# Tuning a minibinder against a response regulator

The target is a two-component system response regulator, possibly one domain of a larger protein. Its binding site combines helices and loops, with hydrophobic side chains, charged groups and exposed backbone on offer.

Target sequence: MPAPPARVLLIDDHALVRDGLKLHLEAAAGLSVVGEADNAQAALRWLAECGPAQMPQIILLDLYMRGMDGLELATQLHERYPEIAVLILSMHDNVEYMLQAVRAGARGYLLKDEPAEEIINAIAAVQAGQRYFSARVSMKLANSCAPVSLLTQREREILRHIGAGLANKQIAQTLDLSVRTVETHRQNLKRKLGIEGQAELIKFAIEHRVL

Starting binder, a 69-residue minibinder: SWDEELIRELRALAREFLEQVKAVLRRMRNAGPEEREDYELRLEVLVINFENEARQLIRRYERRRRRAQ

Co-folded model of the target and the binder:
Amino acid sequence: MPAPPARVLLIDDHALVRDGLKLHLEAAAGLSVVGEADNAQAALRWLAECGPAQMPQIILLDLYMRGMDGLELATQLHERYPEIAVLILSMHDNVEYMLQAVRAGARGYLLKDEPAEEIINAIAAVQAGQRYFSARVSMKLANSCAPVSLLTQREREILRHIGAGLANKQIAQTLDLSVRTVETHRQNLKRKLGIEGQAELIKFAIEHRVL
Amino acid sequence: SWDEELIRELRALAREFLEQVKAVLRRMRNAGPEEREDYELRLEVLVINFENEARQLIRRYERRRRRAQ
Repeated sequence: MPAPPARVLLIDDHALVRDGLKLHLEAAAGLSVVGEADNAQAALRWLAECGPAQMPQIILLDLYMRGMDGLELATQLHERYPEIAVLILSMHDNVEYMLQAVRAGARGYLLKDEPAEEIINAIAAVQAGQRYFSARVSMKLANSCAPVSLLTQREREILRHIGAGLANKQIAQTLDLSVRTVETHRQNLKRKLGIEGQAELIKFAIEHRVL
Repeated sequence: SWDEELIRELRALAREFLEQVKAVLRRMRNAGPEEREDYELRLEVLVINFENEARQLIRRYERRRRRAQ
């Protein structure tokens, strides 16, 4: 007798993304999309109101939603529904979000532009009790510096000004510091972030101004 | 043979994995306690990805083998 299909809940605030995922998932044998939500509050209400036969085994969760942070939702899902495997699907390869999702208890992390087969493989892995991280996520974590959250407030201020294109002298004037002190902070930034060169530091600073 | 092809592909996968681990370990060399926890989590993810990739590769070759019979 065939096993019942795995039940999937889609949480994403973009209707076209949900429609595309649903199409691919429903084409795969052994999967059923049992619900959709376009925000965290709707997702939590859906889960509170569904019956045991409709309870999802897997949630595909977008981190970038209006209202409640997707990472906060992932944390609540882990605490309240530990039996449900949460797979993160994200538009961005931001290392800080990847690591925060792992700390929040997510069973996997993929990028939205991964092939549909990768998403199917991830679902199969988490159903087998495993966790799943795509090769692109792995590559990004291996090659990226430490998250900005590990820096002091002063170090973040200096990093922001580096990203704005200010030279050491300008940074020193802006923050009322000596040029030598700014140079020391830049060296500490490179050490903490695991960055070896000035070009890499500037690239990192630019990328983190937008977040 | 398909066994030799599978072994060659597994070796390529392992080489990629080891390069990723070396990159993380290089950054950990100068890390303080909080930074080390972060890098340890990254190493865990790298291992999980390697296991995912290896299992998928083995399954793919086993399916080819069965269909060729």

The binder meets the site with two helices, chiefly the second. Each variant is made from the best design so far, the incumbent, and compared with it. All structures and effects on binding described here come from computation, not experiment. Mutations always refer to the binder.

## R27F/L41M

What happens when Arg27 in the first helix becomes phenylalanine and Leu41 in the second becomes methionine?

Predicted affinity decreases sharply, and the variant cannot be placed reliably on the target. In the starting design, Arg27 forms a salt bridge with target Glu200 and a hydrogen bond to the Gly194 backbone, while Leu41 rests against target Leu99, Val102 and Arg103. Phenylalanine can supply neither polar interaction, and methionine changes the hydrophobic shape. Either mutation could be responsible.

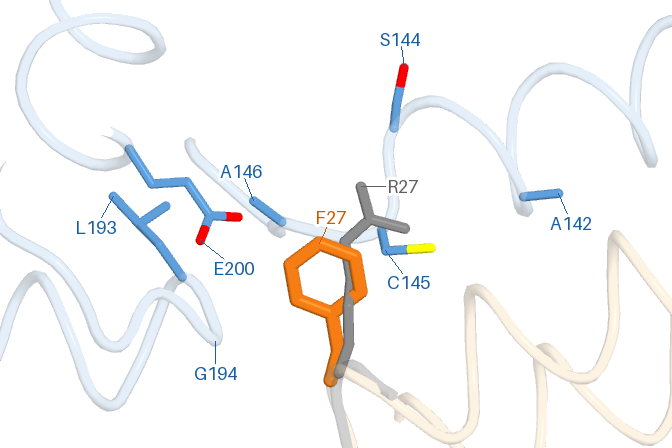
R27F near target Ser144, Cys145, Gly194 and Glu200, with the old side chain gray, the new one orange and target residues blue. Only one of the repeated predictions is pictured each time, with dashes for its possible hydrogen bonds; only those that persist from model to model count as bonds in the text.

## R26L/R27V

How do two aliphatic residues fare in place of neighboring arginines on the first helix?

They bring a large decrease in predicted affinity, with no dependable binding arrangement. Binder Arg26 has no consistent partner on the target, whereas Arg27 does. Losing the reach and polar tip of Arg27 is therefore the likelier cause, although neither mutation is tested alone.

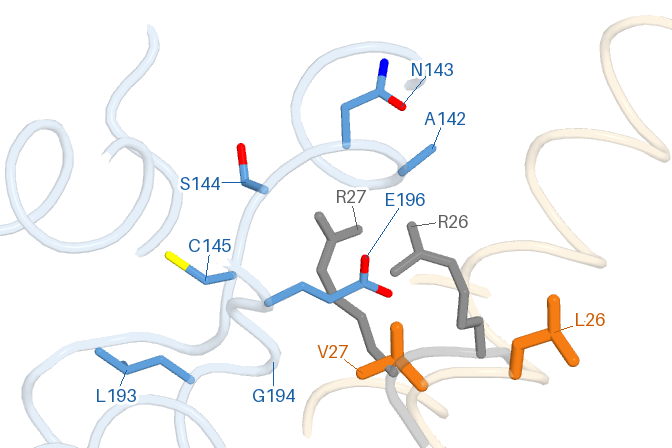
R26L/R27V laid onto the earlier design's pose, near target Ser144, Cys145 and Gly194.

## L46I

Does it matter if Leu46, in the second helix, becomes its isomer?

Predicted affinity increases greatly, and L46I becomes the incumbent. Leucine lies against target Ser138 and Ala142, while isoleucine keeps only Ala142. Branching closer to the backbone may suit this spot better, but the contacts alone do not explain the gain.

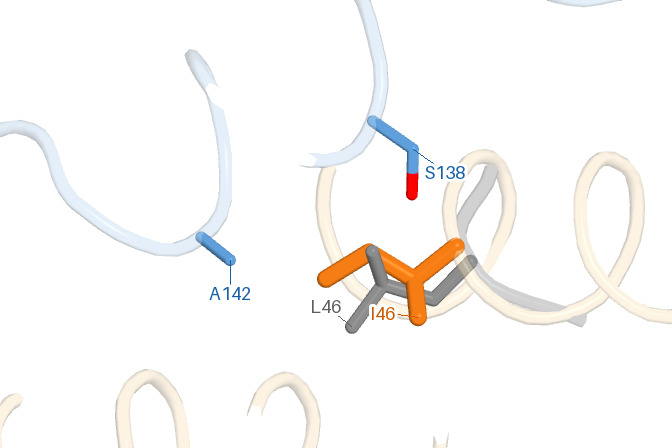
L46I beside target Ser138 and Ala142.

## R42V/I48D

What follows from placing valine at 42 and aspartate at 48, both on the second helix?

The result is a steep decrease in predicted affinity. Binder Arg42 lies along target Leu99 and Leu141 and hydrogen-bonds to the backbone of Leu141, Ser144 and Cys145. The short valine retains only contact with Leu141. Asp48 stays against target Arg131 and Phe133, as isoleucine does, and adds a salt bridge to Arg131, but binder Asn52 loses its bond to the Phe133 backbone. The new charge pair does not rescue the combination.

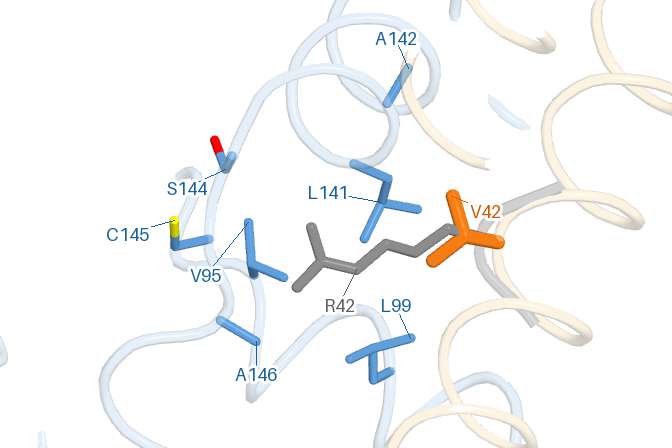
R42V with target Leu99, Leu141, Ser144 and Cys145.

## Y39I/N52Y

How does the second helix respond to isoleucine at 39 and tyrosine at 52?

Predicted affinity decreases. Binder Tyr39 only grazes the target around Cys145 and Leu193, and isoleucine makes no lasting contact. Tyr52 still touches target Tyr132 but gives up the hydrogen bonds that asparagine makes to the Arg131 and Phe133 backbone. The salt bridge from binder Asp38 to target Arg103 also disappears. A small amide plausibly suits exposed backbone better than a ring, though the two mutations are not separated.

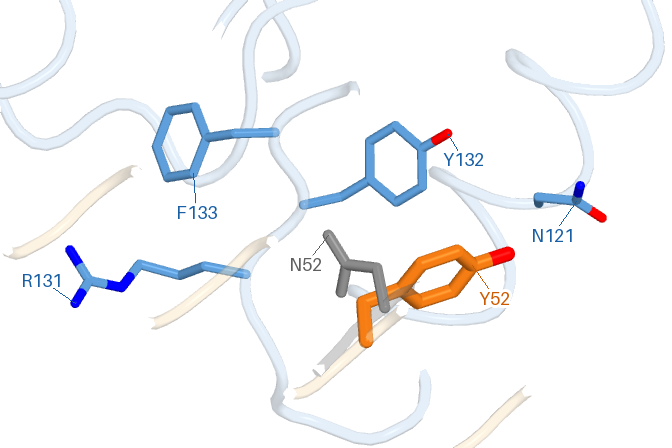
N52Y with target Arg131, Tyr132 and Phe133.

## E37D

What is the effect of shortening Glu37 on the second helix?

Predicted affinity is essentially unchanged, so the incumbent stays. Glutamate has no regular target partner, and aspartate merely brushes target Arg103. The position appears peripheral.

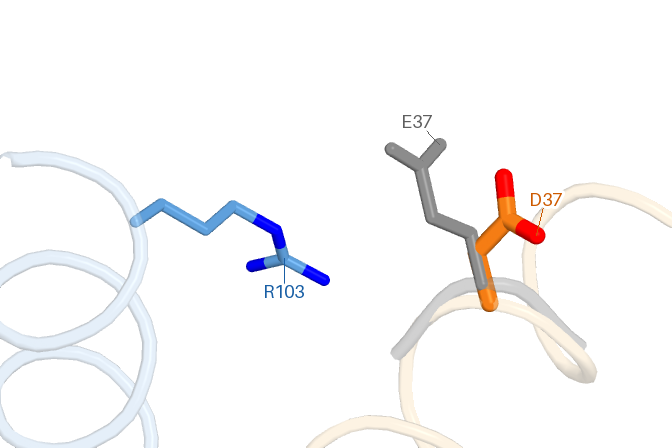
E37D near target Arg103.

## R42L

What does leucine at 42 do as a single mutation?

It decreases predicted affinity severely and leaves the binding geometry uncertain. Leucine cannot reproduce arginine's hydrogen bonds to the target backbone, and its branched shape may fit poorly where the arginine chain runs along Leu99 and Leu141. This variant cannot distinguish those explanations.

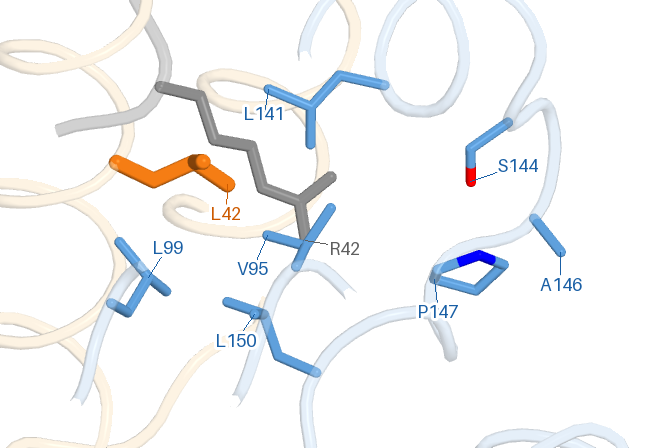
R42L near target Leu99, Leu141 and Ser144.

## D38T/N49G

How do threonine at 38 and glycine at 49 affect the design?

A large decrease in predicted affinity follows. Thr38 lacks aspartate's salt bridge to target Arg103. Gly49 loses asparagine's hydrogen bonds to the backbone of target Phe133 and Ser134, and binder Gln20 no longer bonds to target Ser138. Glycine also tends to destabilize helices. With polar contacts lost at both positions, neither mutation can be singled out.

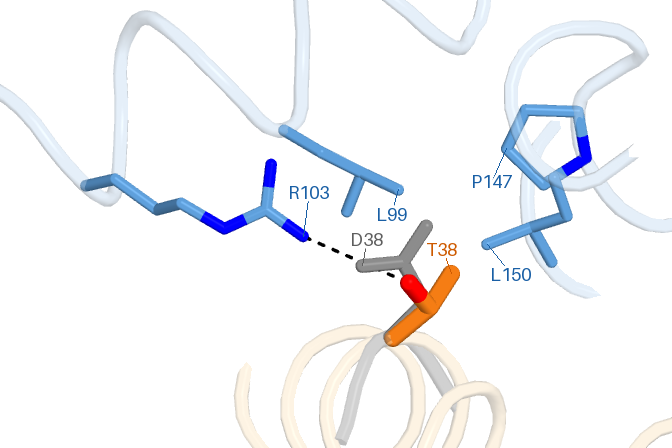
D38T with target Leu99, Arg103, Pro147 and Leu150.

## V24N/N49H

What about asparagine at 24 on the first helix, together with histidine at 49?

Predicted affinity decreases heavily, and no trustworthy complex emerges. In the incumbent, Val24 makes a hydrophobic contact with target Ala142, which a polar amide would suit less well. Histidine may also be too bulky for the place Asn49 occupies beside the target backbone. Both explanations remain inferences.

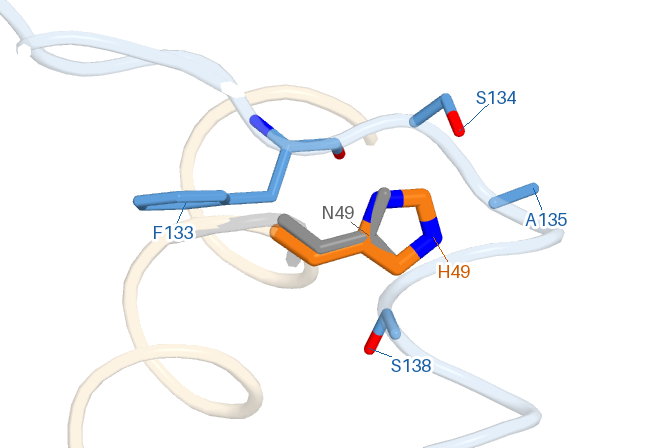
N49H near target Phe133, Ser134 and Ser138.

## E37Q

Does removing the charge from Glu37 make a difference?

Predicted affinity holds about level, and the incumbent is retained. Like glutamate, glutamine finds no consistent partner on the target. Together with E37D, this suggests that neither the exact length nor the charge matters much here.

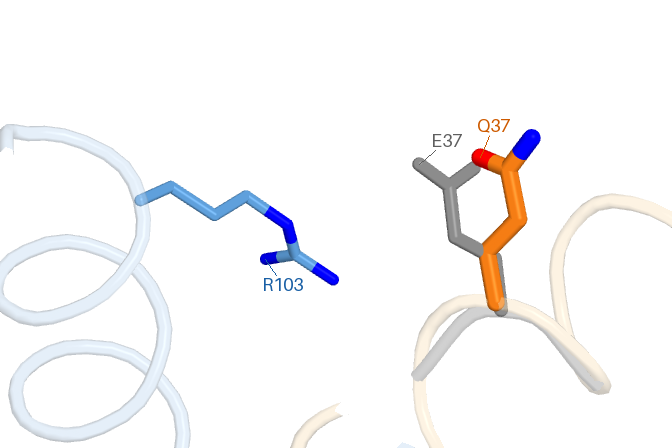
E37Q near target Arg103.

## E34Y/N49S

What comes of tyrosine at 34 and serine at 49, both on the second helix?

Predicted affinity increases, and both mutations join L46I in the new incumbent. Ser49 preserves the hydrogen bonds to the backbone of target Phe133 and Ser134, and now nestles against Phe133 instead of Ser138. Tyr34 lightly touches target Leu150, where glutamate has no stable contact, and binder Arg27 gains contact with target Asn143.

Serine offers hydrogen bonding in a compact side chain, a combination that glycine and histidine lack. That may be why it suits this position, but the gain belongs to the pair.

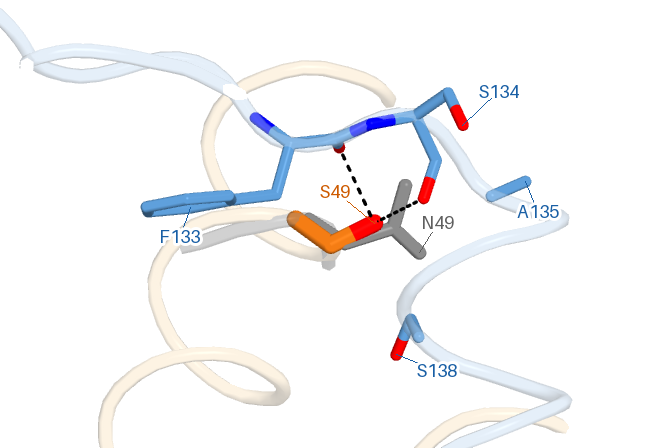
N49S with target Phe133, Ser134 and Ser138.

## D38F/I48E

How does the design fare with an aromatic ring at 38 and an acid at 48?

Its predicted affinity decreases markedly. Phe38 spreads over target Leu99, Arg103, Pro147 and Leu150 but loses the salt bridge to Arg103, which binder Glu37 takes up. Glu48 pairs with target Arg131, while binder Ser49 loses its bond to the Ser134 backbone. As with I48D, an acid at 48 accompanies the loss of a nearby backbone bond. It may suit the Phe133 ring poorly, though neither acid is tested alone.

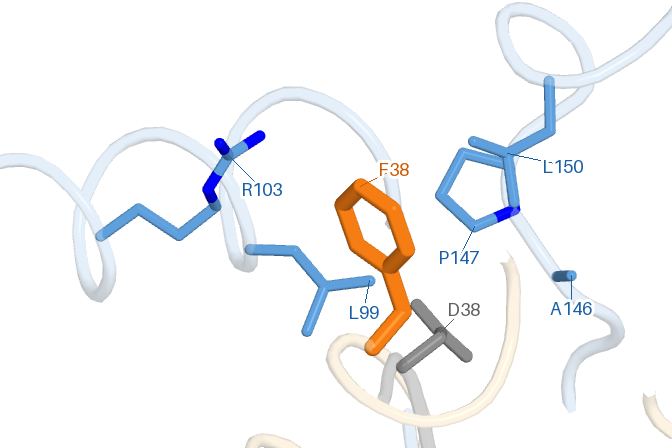
D38F with target Leu99, Arg103, Pro147 and Leu150.

## D38E/R42M

What happens when Asp38 lengthens to glutamate and Arg42 becomes methionine?

The pair decreases predicted affinity. Glu38 keeps the salt bridge to target Arg103 but leaves Ala146 and Leu150 and approaches target Glu96, a like charge. Met42 touches target Leu99 and Pro147 without arginine's backbone hydrogen bonds. Repulsion and lost bonding are both candidate causes.

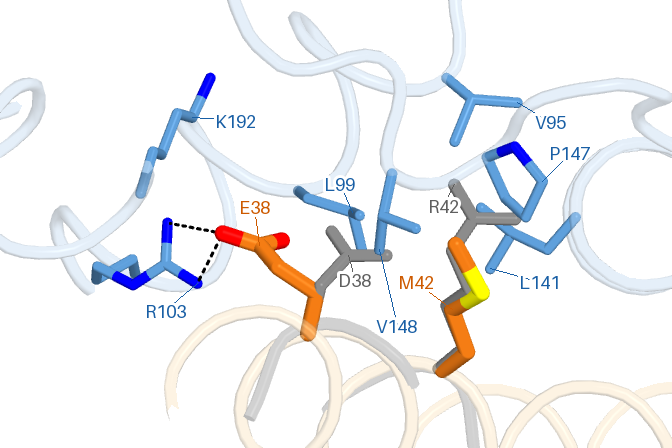
D38E/R42M with target Leu99, Arg103, Leu141 and Pro147.

## E35F

What does phenylalanine do in place of Glu35, early in the second helix?

Predicted affinity barely moves, and the mutation is not carried forward. Glutamate lies against target Leu150 and Lys192 and hydrogen-bonds to the Lys192 backbone. Phenylalanine gives up that bond but extends its contact to Ala146 and Leu151. The added hydrophobic contact may roughly offset the polar loss.

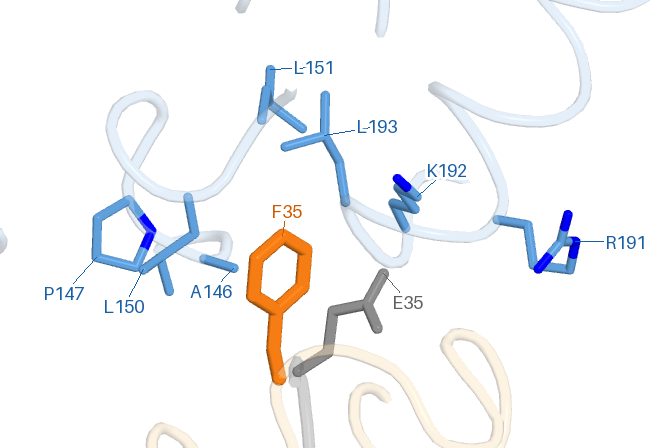
E35F with target Ala146, Leu150, Leu151 and Lys192.

## E35W/L41F

How are aromatic residues at both 35 and 41 received?

Predicted affinity decreases by a wide margin. The contacts offer little explanation: Trp35 keeps glutamate's partners, including the bond to the target Lys192 backbone, and adds Ala146, while Phe41 still meets target Leu99, Val102 and Arg103. Because position 35 tolerates phenylalanine, crowding at 41 is a reasonable suspicion, but the larger tryptophan could also be responsible.

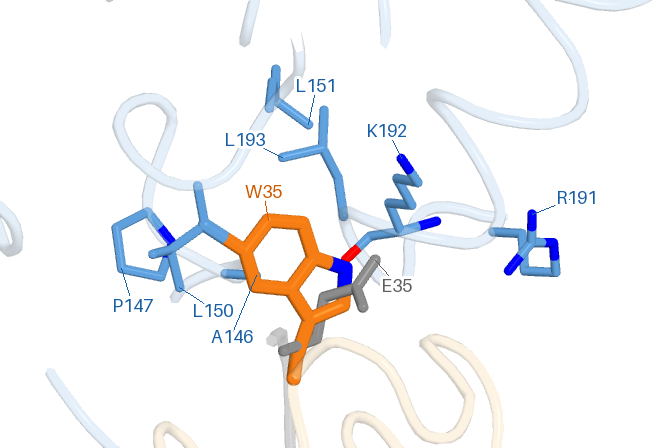
E35W with target Ala146, Leu150 and Lys192.

## R42M

What does methionine at 42 do when Asp38 is left in place?

There is no appreciable change in predicted affinity, and the incumbent keeps Arg42. Methionine loses the backbone hydrogen bonds but maintains contact with target Leu99 and Leu141, while binder Arg27 and Tyr39 gain contact with target Cys145.

Those hydrogen bonds therefore seem dispensable. Arginine and methionine share a long, flexible chain, which leucine and valine lack, so shape is probably what matters. The comparison also points to D38E as the source of the decrease in D38E/R42M, at least alongside methionine.

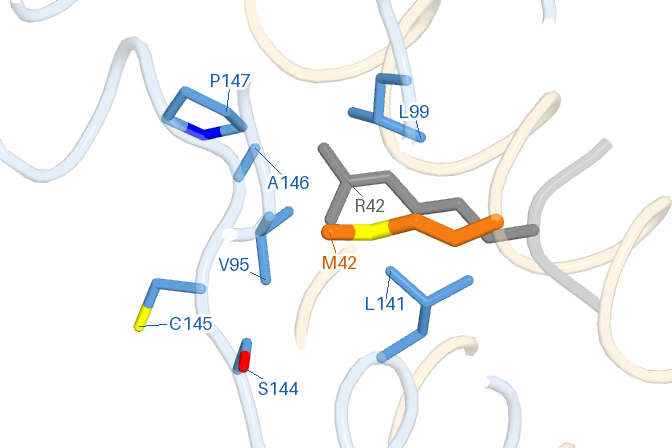
R42M with target Leu99, Leu141 and Cys145.

## A31R/E53D

What results from arginine at 31, in the loop between the helices, and aspartate at 53 on the second helix?

Predicted affinity decreases strongly. Alanine only skims target Arg191, whereas Arg31 settles against target Gly194. Asp53 no longer sits close to the like charge of target Glu118 and just grazes Ala135. These changes look harmless and do not account for the outcome. A disturbed loop or aspartate's weaker helix preference might contribute.

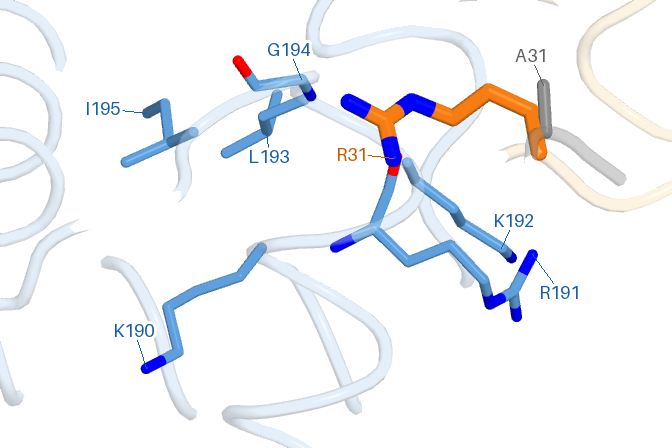
A31R near target Arg191, Lys192 and Gly194.

## What the target wants from a binder

The best design is E34Y/L46I/N49S, with a confidently modelled interface and a large increase in predicted affinity over the start.

Final sequence: SWDEELIRELRALAREFLEQVKAVLRRMRNAGPYEREDYELRLEVIVISFENEARQLIRRYERRRRRAQ

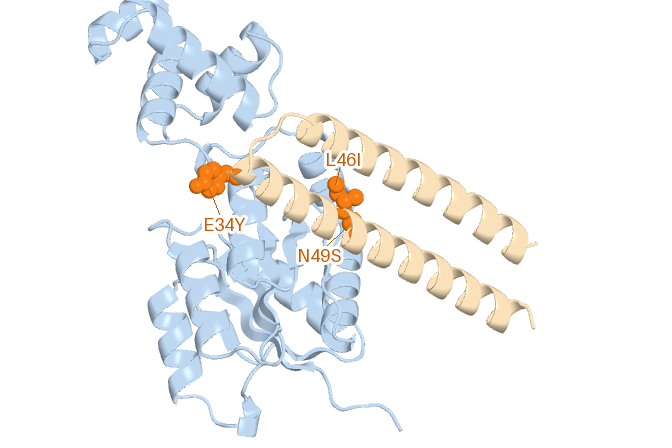
The final complex, with the target pale blue, the binder pale orange and the side chains that differ from the start as orange spheres.

The predictions favor a second helix with closely fitted hydrophobic residues: binder Leu41 against target Leu99 and Val102, Val45 and Ile48 against Phe133, and Ile46 against Ala142. Isoleucine at 46 gives the only gain traced to a single mutation. Position 42 appears to need a long, flexible chain along target Leu99 and Leu141, either arginine or methionine.

Around this core, they favor compact polar side chains. Binder Asp38 pairs with target Arg103, while Ser49 and Asn52 bond to the target backbone between Arg131 and Ser134. On the first helix, Val24 and Arg27 are best retained near target Ala142 and Asn143. Binder Gln20, Glu44 and Gln56 add polar contacts with target Ser138, Arg131 and Asn121 respectively, though none is varied. Position 37 tolerates conservative changes, 35 accepts phenylalanine, and Tyr34 is supported only in company with Ser49.

The predictions argue most directly against leucine at 42 and a longer acid at 38. Paired mutations also counsel caution with hydrophobic residues at 27, replacements for Leu41, acids at 48, glycine at 49, and rings at 38, 49 or 52. On this surface, an extra contact or salt bridge is no assurance of higher predicted affinity.